The binder covers a helical stretch on a PKD domain-containing protein from Paenimyroides, together with an adjoining strand and nearby loops. This surface runs from acidic side chains to a hydrophobic patch of phenylalanine and leucine, bordered by serines and threonines.

The target sequence, possibly a single domain of the protein, is: MRIIGFFSIVILFITACSKDESEHVADCFGQSLFANVHHEISNENSKTVNLNVTYSSTTHTLKNTIKWNYGDGITETVTGTSTSHTYAKAGSYTVIASVSLVDPNCTFDIKESVVVQ

The starting design, a 63-residue minibinder that meets it with two helices and their connecting loop, is: SMEEEIKKQIEFLEIVRRYLYKYFSEALAKGEANEESKAKFEKQIKITEEEIKILKELLKALQ

Backbone model:
């Protein structure tokens, strides 16, 4: 189970029923190579994280809204590529940014581990 | 069957491998690859190729 190959399969575990669906999923996964989430803990509040998405390809354009799941039960749709969030409790959180491209129609999730004190 | 599921997974991973190379090669040609996209590509292609190899060996052993 904790086999390395399991992660590869899990990342792309949608074994679609048709070849066209498989091609679309794989295509979107390939485009996600260029999307990343970065974070910085606020100097003013140790429980506040500043988050931003970067996308390093010029071939495609990000949609201008990003859905954020902060890992504490709070979600938020934000215009632009940056957001800020304050956690109620110190801890480790997995933040998920759901990013979409204008063309092709792709949506993919990028995970970022955040620790606040 | 197990054999059919393994074949389907291999086919899917081969498609994934093709798109990873396609988009990363395009980024290199355009000068758009950077340290992050290179690291991501190297990690994902290694995992994908290793899993294909393991599944092909498993399939051969079942036949």
């Amino acid at each position: 189970m904790r086999i390395i190959g399991f992660f590869s399969i899990v990342i792309l575990f949608i074994t679609a029923c048709s070849k066209d669906e498989s091609e679309h999923v794989a295509d979107c996964f390939g485009q996600s190579l260029f999307a990343n989430v970065h974070h910085e803990i606020s100097n003013e509040n140790s429980k506040t994280v500043n988050l931003n998405v970067t996308y390093s390809s010029t071939t495609h354009t990000l949609k201008n809204t990003i859905k954020w799941n902060y890992g504490d039960g709070i979600t938020e749709t934000v215009t632009g590529t940056s957001t800020s969030h304050t956690y109620a409790k110190a801890g480790s959180y997995t933040v998920i940014a759901s990013v979409s491209l204008v063309d092709p129609n792709c949506t993919f999730d990028i995970k970022e581990s955040v620790v606040v004190q | 069957s197990m054999e059919e599921e393994i074949k389907k997974q291999i086919e899917f991973l081969e498609i994934v491998r093709r798109y990873l190379y396609k988009y990363f090669s395009e980024a290199l040609a355009k000068g758009e690859a950077n340290e992050e996209s290179k690291a991501k590509f190297e990690k994902q292609i290694k995992i994908t190729e290793e899993e294909i190899k393991i599944l092909k060996e498993l399939l051969k052993a079942l036949q």

All structures and binding effects described here are inferred by computation, not observed. Each step applies script-chosen replacements to the working design, the best binder so far.

The first step, A27->G, removes a methyl group on the binder's first helix that rests against target F34. Computed binding goes down sharply. Glycine hardly reaches F34, and binder Y23 also loses contact with that ring, so the likely cost is a hydrophobic patch left less covered.

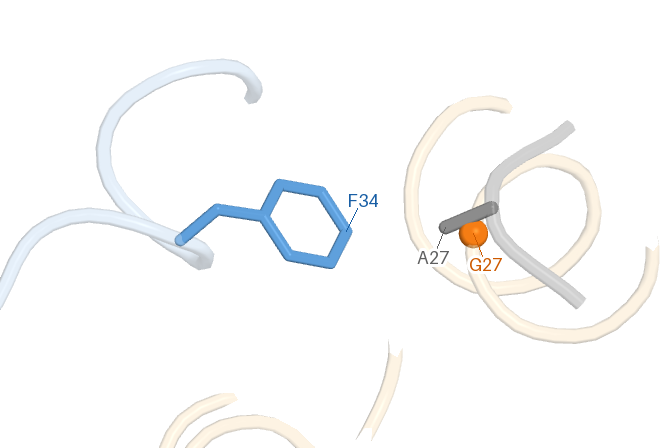
A27->G is shown beside target F34, with the old side chain in gray, the new one in orange and the target in blue. Dashes in these pictures mark polar contacts in a single prediction; the description keeps to bonds found in a majority of the models.

In R18->K/Y23->F, the arginine forms a salt bridge with target E23 close to target K19, while the tyrosine hydrogen-bonds to target D27 and Q31 and lies over G30 and F34. The pair is predicted to be strongly deleterious. Lysine only grazes E23, and phenylalanine, lacking a hydroxyl, makes neither hydrogen bond. Either polar loss could be responsible.

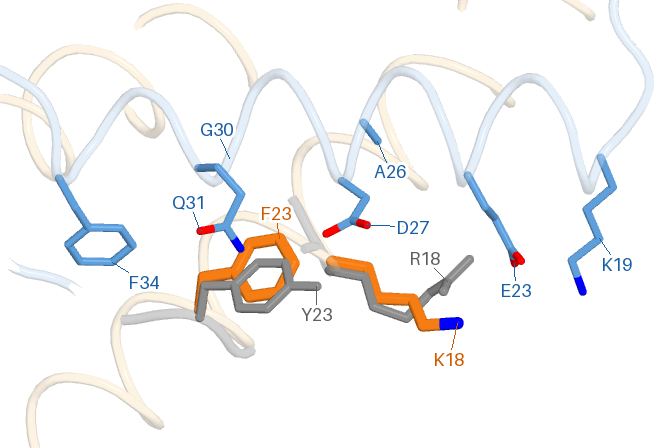
R18->K/Y23->F is shown with target K19, E23, D27, Q31 and F34.

R18->D reverses the charge of the binder residue paired with target E23. The variant is inferior by the score. Aspartate finds no lasting partner, and hydrogen bonds from binder Y19 and Y23 to target E23 and Q31 disappear. A carboxylate is probably unwelcome beside this acidic surface.

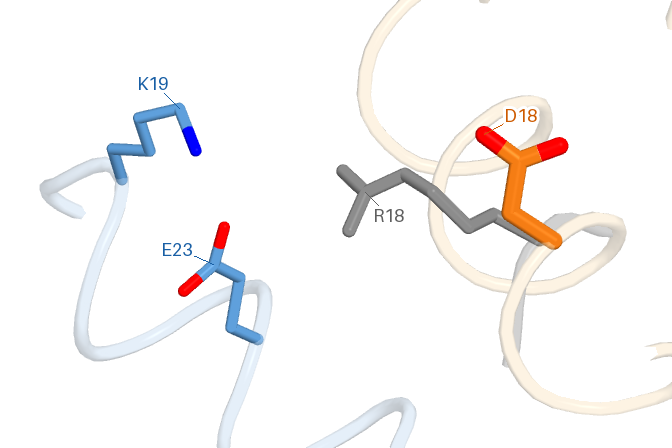
R18->D is shown near target K19 and E23.

Y19->D/Y23->W changes two neighboring tyrosines, the first lying along target E23, A26 and D27, the second spanning D27 to F34. Computed binding goes down steeply. The binder cannot be placed reliably, so contacts offer no explanation, although charge repulsion and the bulk of tryptophan are both plausible.

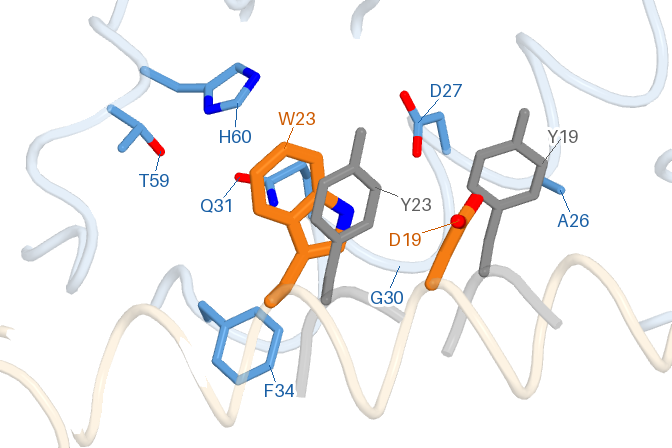
Y19->D/Y23->W is shown with target A26, D27, Q31 and F34.

On the second helix, E36->D shortens a side chain that touches target N36 and hydrogen-bonds to target H38. This is predicted to be deleterious. Aspartate still meets N36 but no longer reaches H38, perhaps leaving a charge at the interface without a compensating partner.

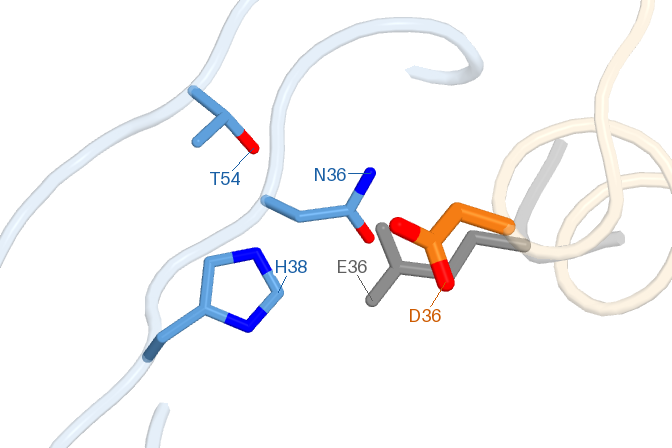
E36->D is shown beside target N36, H38 and T54.

F12->Y adds a hydroxyl to a first-helix ring nestled against target L12, S22 and V25. By the score, the result is inferior. Tyrosine keeps S22 and V25 but trades L12 for target I14. This largely nonpolar site may accommodate the hydroxyl poorly.

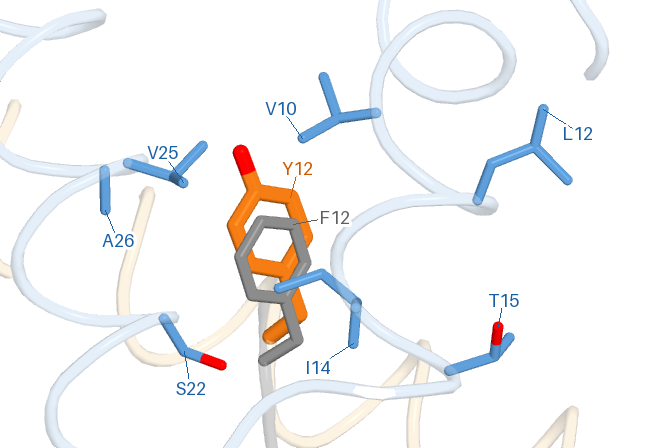
F12->Y is shown among target L12, I14, S22 and V25.

Y19->N/F41->G replaces a ring on each helix, one covering target E23, A26 and D27, the other touching target L33. The variant is far inferior by the score, and no dependable bound arrangement emerges. Lost aromatic surface or a helix loosened by glycine could contribute, but the effects cannot be separated.

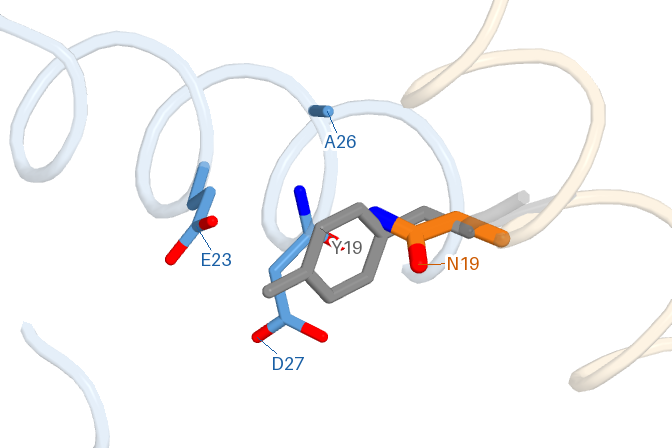
Y19->N is shown with target E23, A26 and D27.

E36->L puts a nonpolar side chain in place of the glutamate that contacts target N36 and H38. Computed binding goes up, and this becomes the working design. Leucine retains only N36, and the binder shifts: its I15, K30 and N34 gain contacts with target S22, T58 and S56, respectively, while hydrogen bonds to target T59 and the T58 backbone lapse. The gain may reflect this repositioning as much as leucine itself.

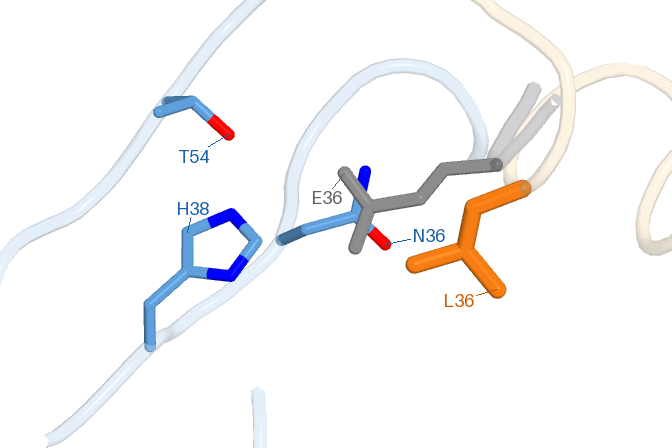
E36->L is shown beside target N36, H38 and T54.

Y19->L/K30->S alters the tyrosine hydrogen-bonded to target E23 and the first-helix lysine now leaning on target T58. The combination is predicted to be deleterious. Leucine keeps target A26 and D27 but loses E23, serine has no stable contact, and binder I15 and L20 release target S22 and F29. The first helix appears less well seated, through either replacement or both.

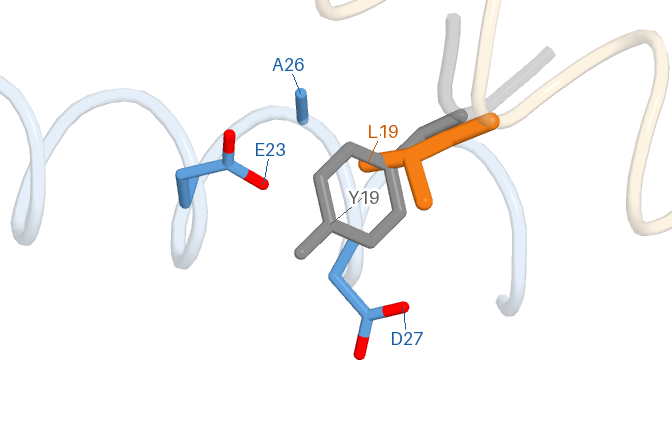
Y19->L is shown with target E23, A26 and D27.

A27->G/S37->V changes two residues around target F34. The alanine now only brushes it, while the second-helix serine touches it and hydrogen-bonds to the backbone of target L33. The pair is superior by the score, and both are carried forward. Valine sits against F34, and binder E32 gains contacts with target S56 and S57. Valine plausibly supplies nonpolar cover that was missing when glycine came alone, though it is not tested separately and the binder has since shifted.

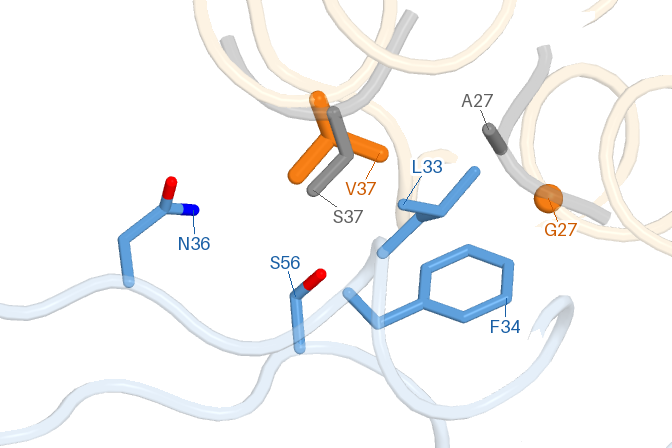
A27->G/S37->V is shown with target L33, F34, N36 and S56.

Y23->N/L36->E replaces the tyrosine bonded to target D27 and Q31 and returns the leucine beside target N36 to glutamate. This step is predicted to be beneficial, and both enter the working design. Asparagine preserves both hydrogen bonds while giving up target F34, glutamate regains target H38, and binder F41 reaches target G30. With binder V37 covering F34, a small polar residue may suffice at position 23, but neither replacement can be credited alone.

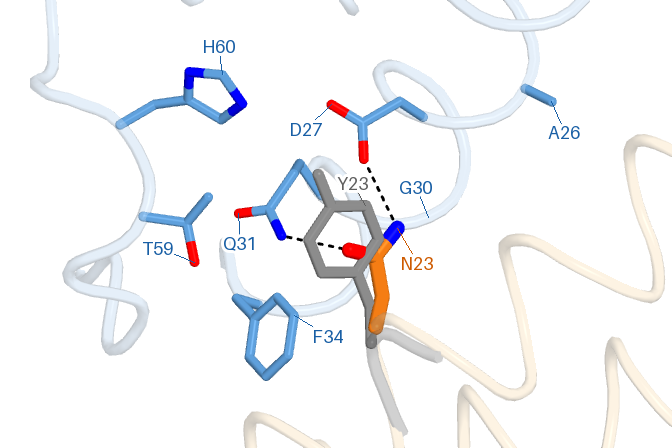
Y23->N is shown among target D27, G30, Q31 and F34.

In E5->M/R18->S, the first-helix glutamate scarcely meets target I14, and the arginine pairs with target E23. Computed binding is essentially unchanged, so the working design stays. Neither new residue holds a target contact. The salt bridge seems dispensable here, possibly because repulsion from target K19 offsets its value.

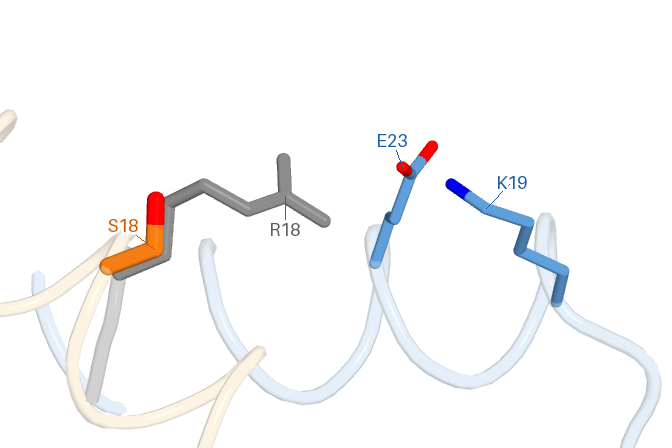
R18->S is shown near target K19 and E23.

F12->V/Y19->D exchanges the ring on target S22 and V25 and the ring along target E23, A26 and D27. The predicted effect is strongly deleterious. Valine merely skims target I14, and aspartate, despite bonding to the backbone of D27, sits near its negative charge. Lost packing and repulsion are both likely contributors.

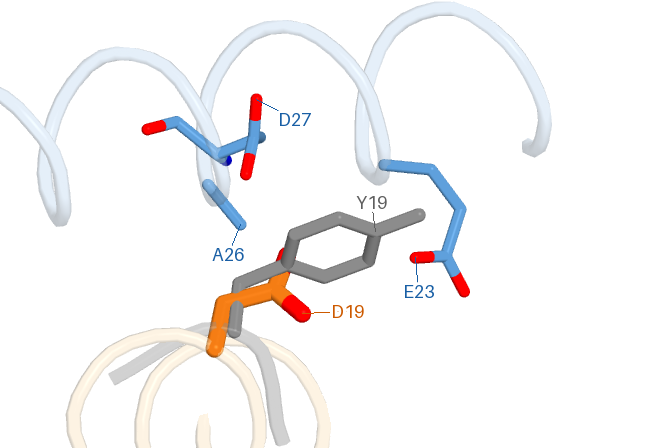
Y19->D is shown with target E23, A26 and D27.

V16->L/Y19->H enlarges the first-helix valine touching target F29 and changes the ring over target E23, A26 and D27. The pair is predicted to be neutral and is not kept. Leucine adds A26, while histidine hydrogen-bonds to E23 and lies on A26 and D27, apparently doing much of what tyrosine does.

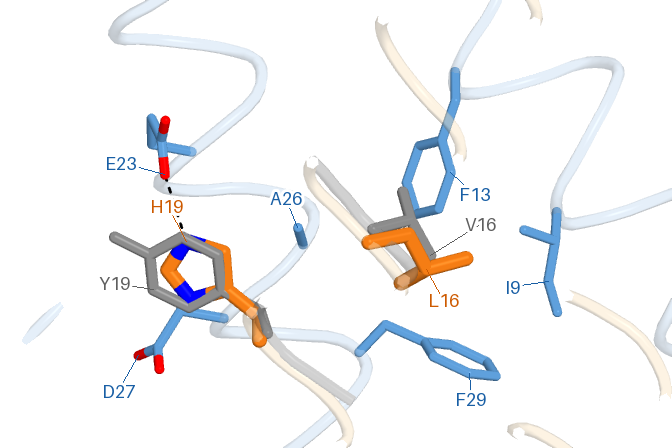
V16->L/Y19->H is shown with target E23, A26, D27 and F29.

F41->L substitutes an aliphatic side chain for the ring that contacts target G30, L33 and F34. Computed binding goes down. Leucine misses G30, and binder N23 loses its hydrogen bond to target D27. The larger ring probably fills the space over the target glycine better.

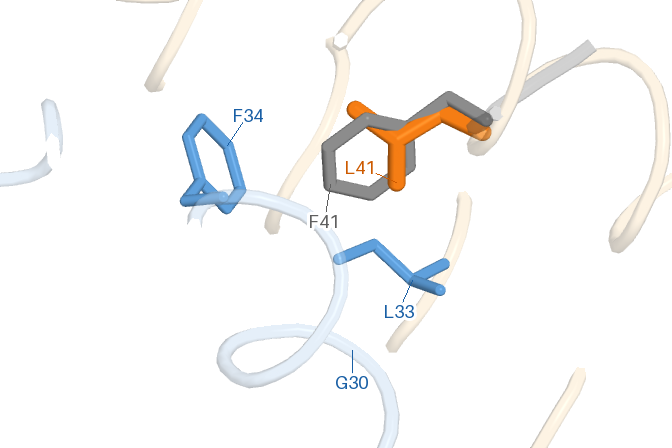
F41->L is shown against target G30, L33 and F34.

Y19->W/L55->Y enlarges the ring along target E23, A26 and D27 and changes a second-helix leucine with no regular target partner. By the score, the variant is level with the working design, which is retained. Tryptophan covers the same residues and the new tyrosine stays unengaged, suggesting that position 19 accepts various rings.

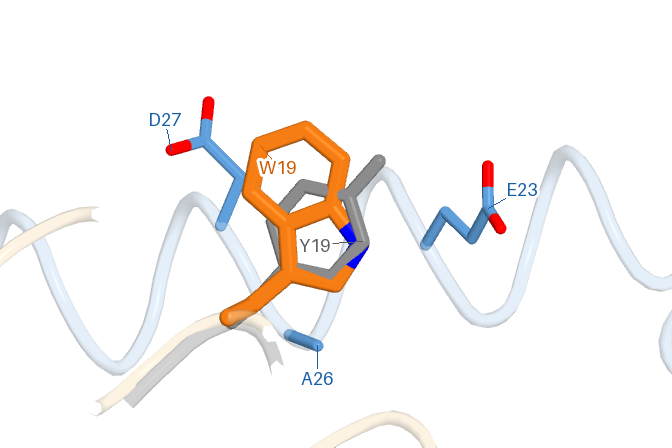
Y19->W is shown with target E23, A26 and D27.

E51->Y/L55->I replaces a second-helix glutamate hydrogen-bonded to target S8, along with the same unengaged leucine. The predicted effect is neutral, and neither is adopted. Tyrosine rests on target F7 instead, and isoleucine makes no persistent contact. One peripheral interaction seems to substitute for another.

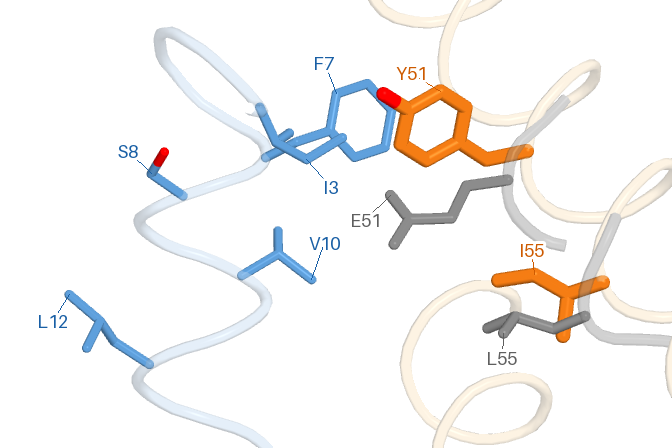
E51->Y/L55->I is shown with target F7, S8 and their neighbors.

The best design overall comes from the eleventh step. It carries Y23->N/A27->G/S37->V, has a confidently predicted interface and is far superior to the start by the score.

Its sequence is: SMEEEIKKQIEFLEIVRRYLYKNFSEGLAKGEANEEVKAKFEKQIKITEEEIKILKELLKALQ

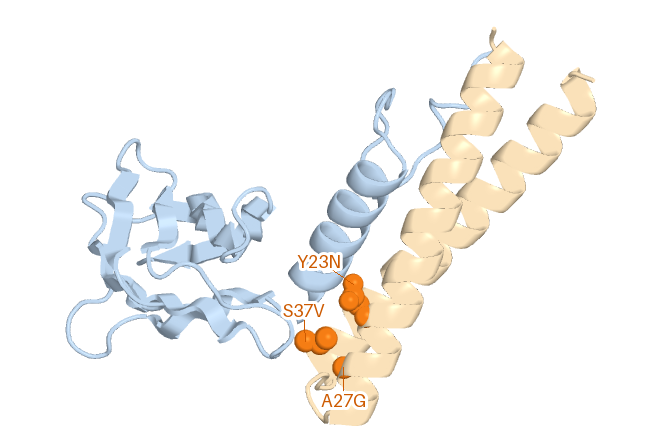
The final complex is shown with the target in pale blue, the binder in pale orange and side chains that differ from the start as orange spheres.

The predictions favor a binder that matches both the nonpolar and the acidic parts of the target helix. For the nonpolar parts, they favor phenylalanine at binder position 12, against target S22 and V25, and at position 41, over target G30, L33 and F34. Binder V16 and L20 cover target F29, and binder V37 covers F34. For the acidic part, they favor a ring at binder position 19, with tyrosine, histidine and tryptophan all apparently serving, and a side chain at position 23 that hydrogen-bonds to target D27 and Q31. At the edge, binder E32 holds the target loop from S56 to T58, and binder position 36 accepts glutamate or leucine. Binder positions 5, 51 and 55 appear permissive, and the R18 salt bridge appears optional.

The predictions disfavor aspartate at binder positions 18 and 36, and probably at 19, as well as tyrosine at 12 and smaller side chains at 41. Glycine at binder position 27 is disfavored alone in the starting design and fares well only in designs that also carry V37.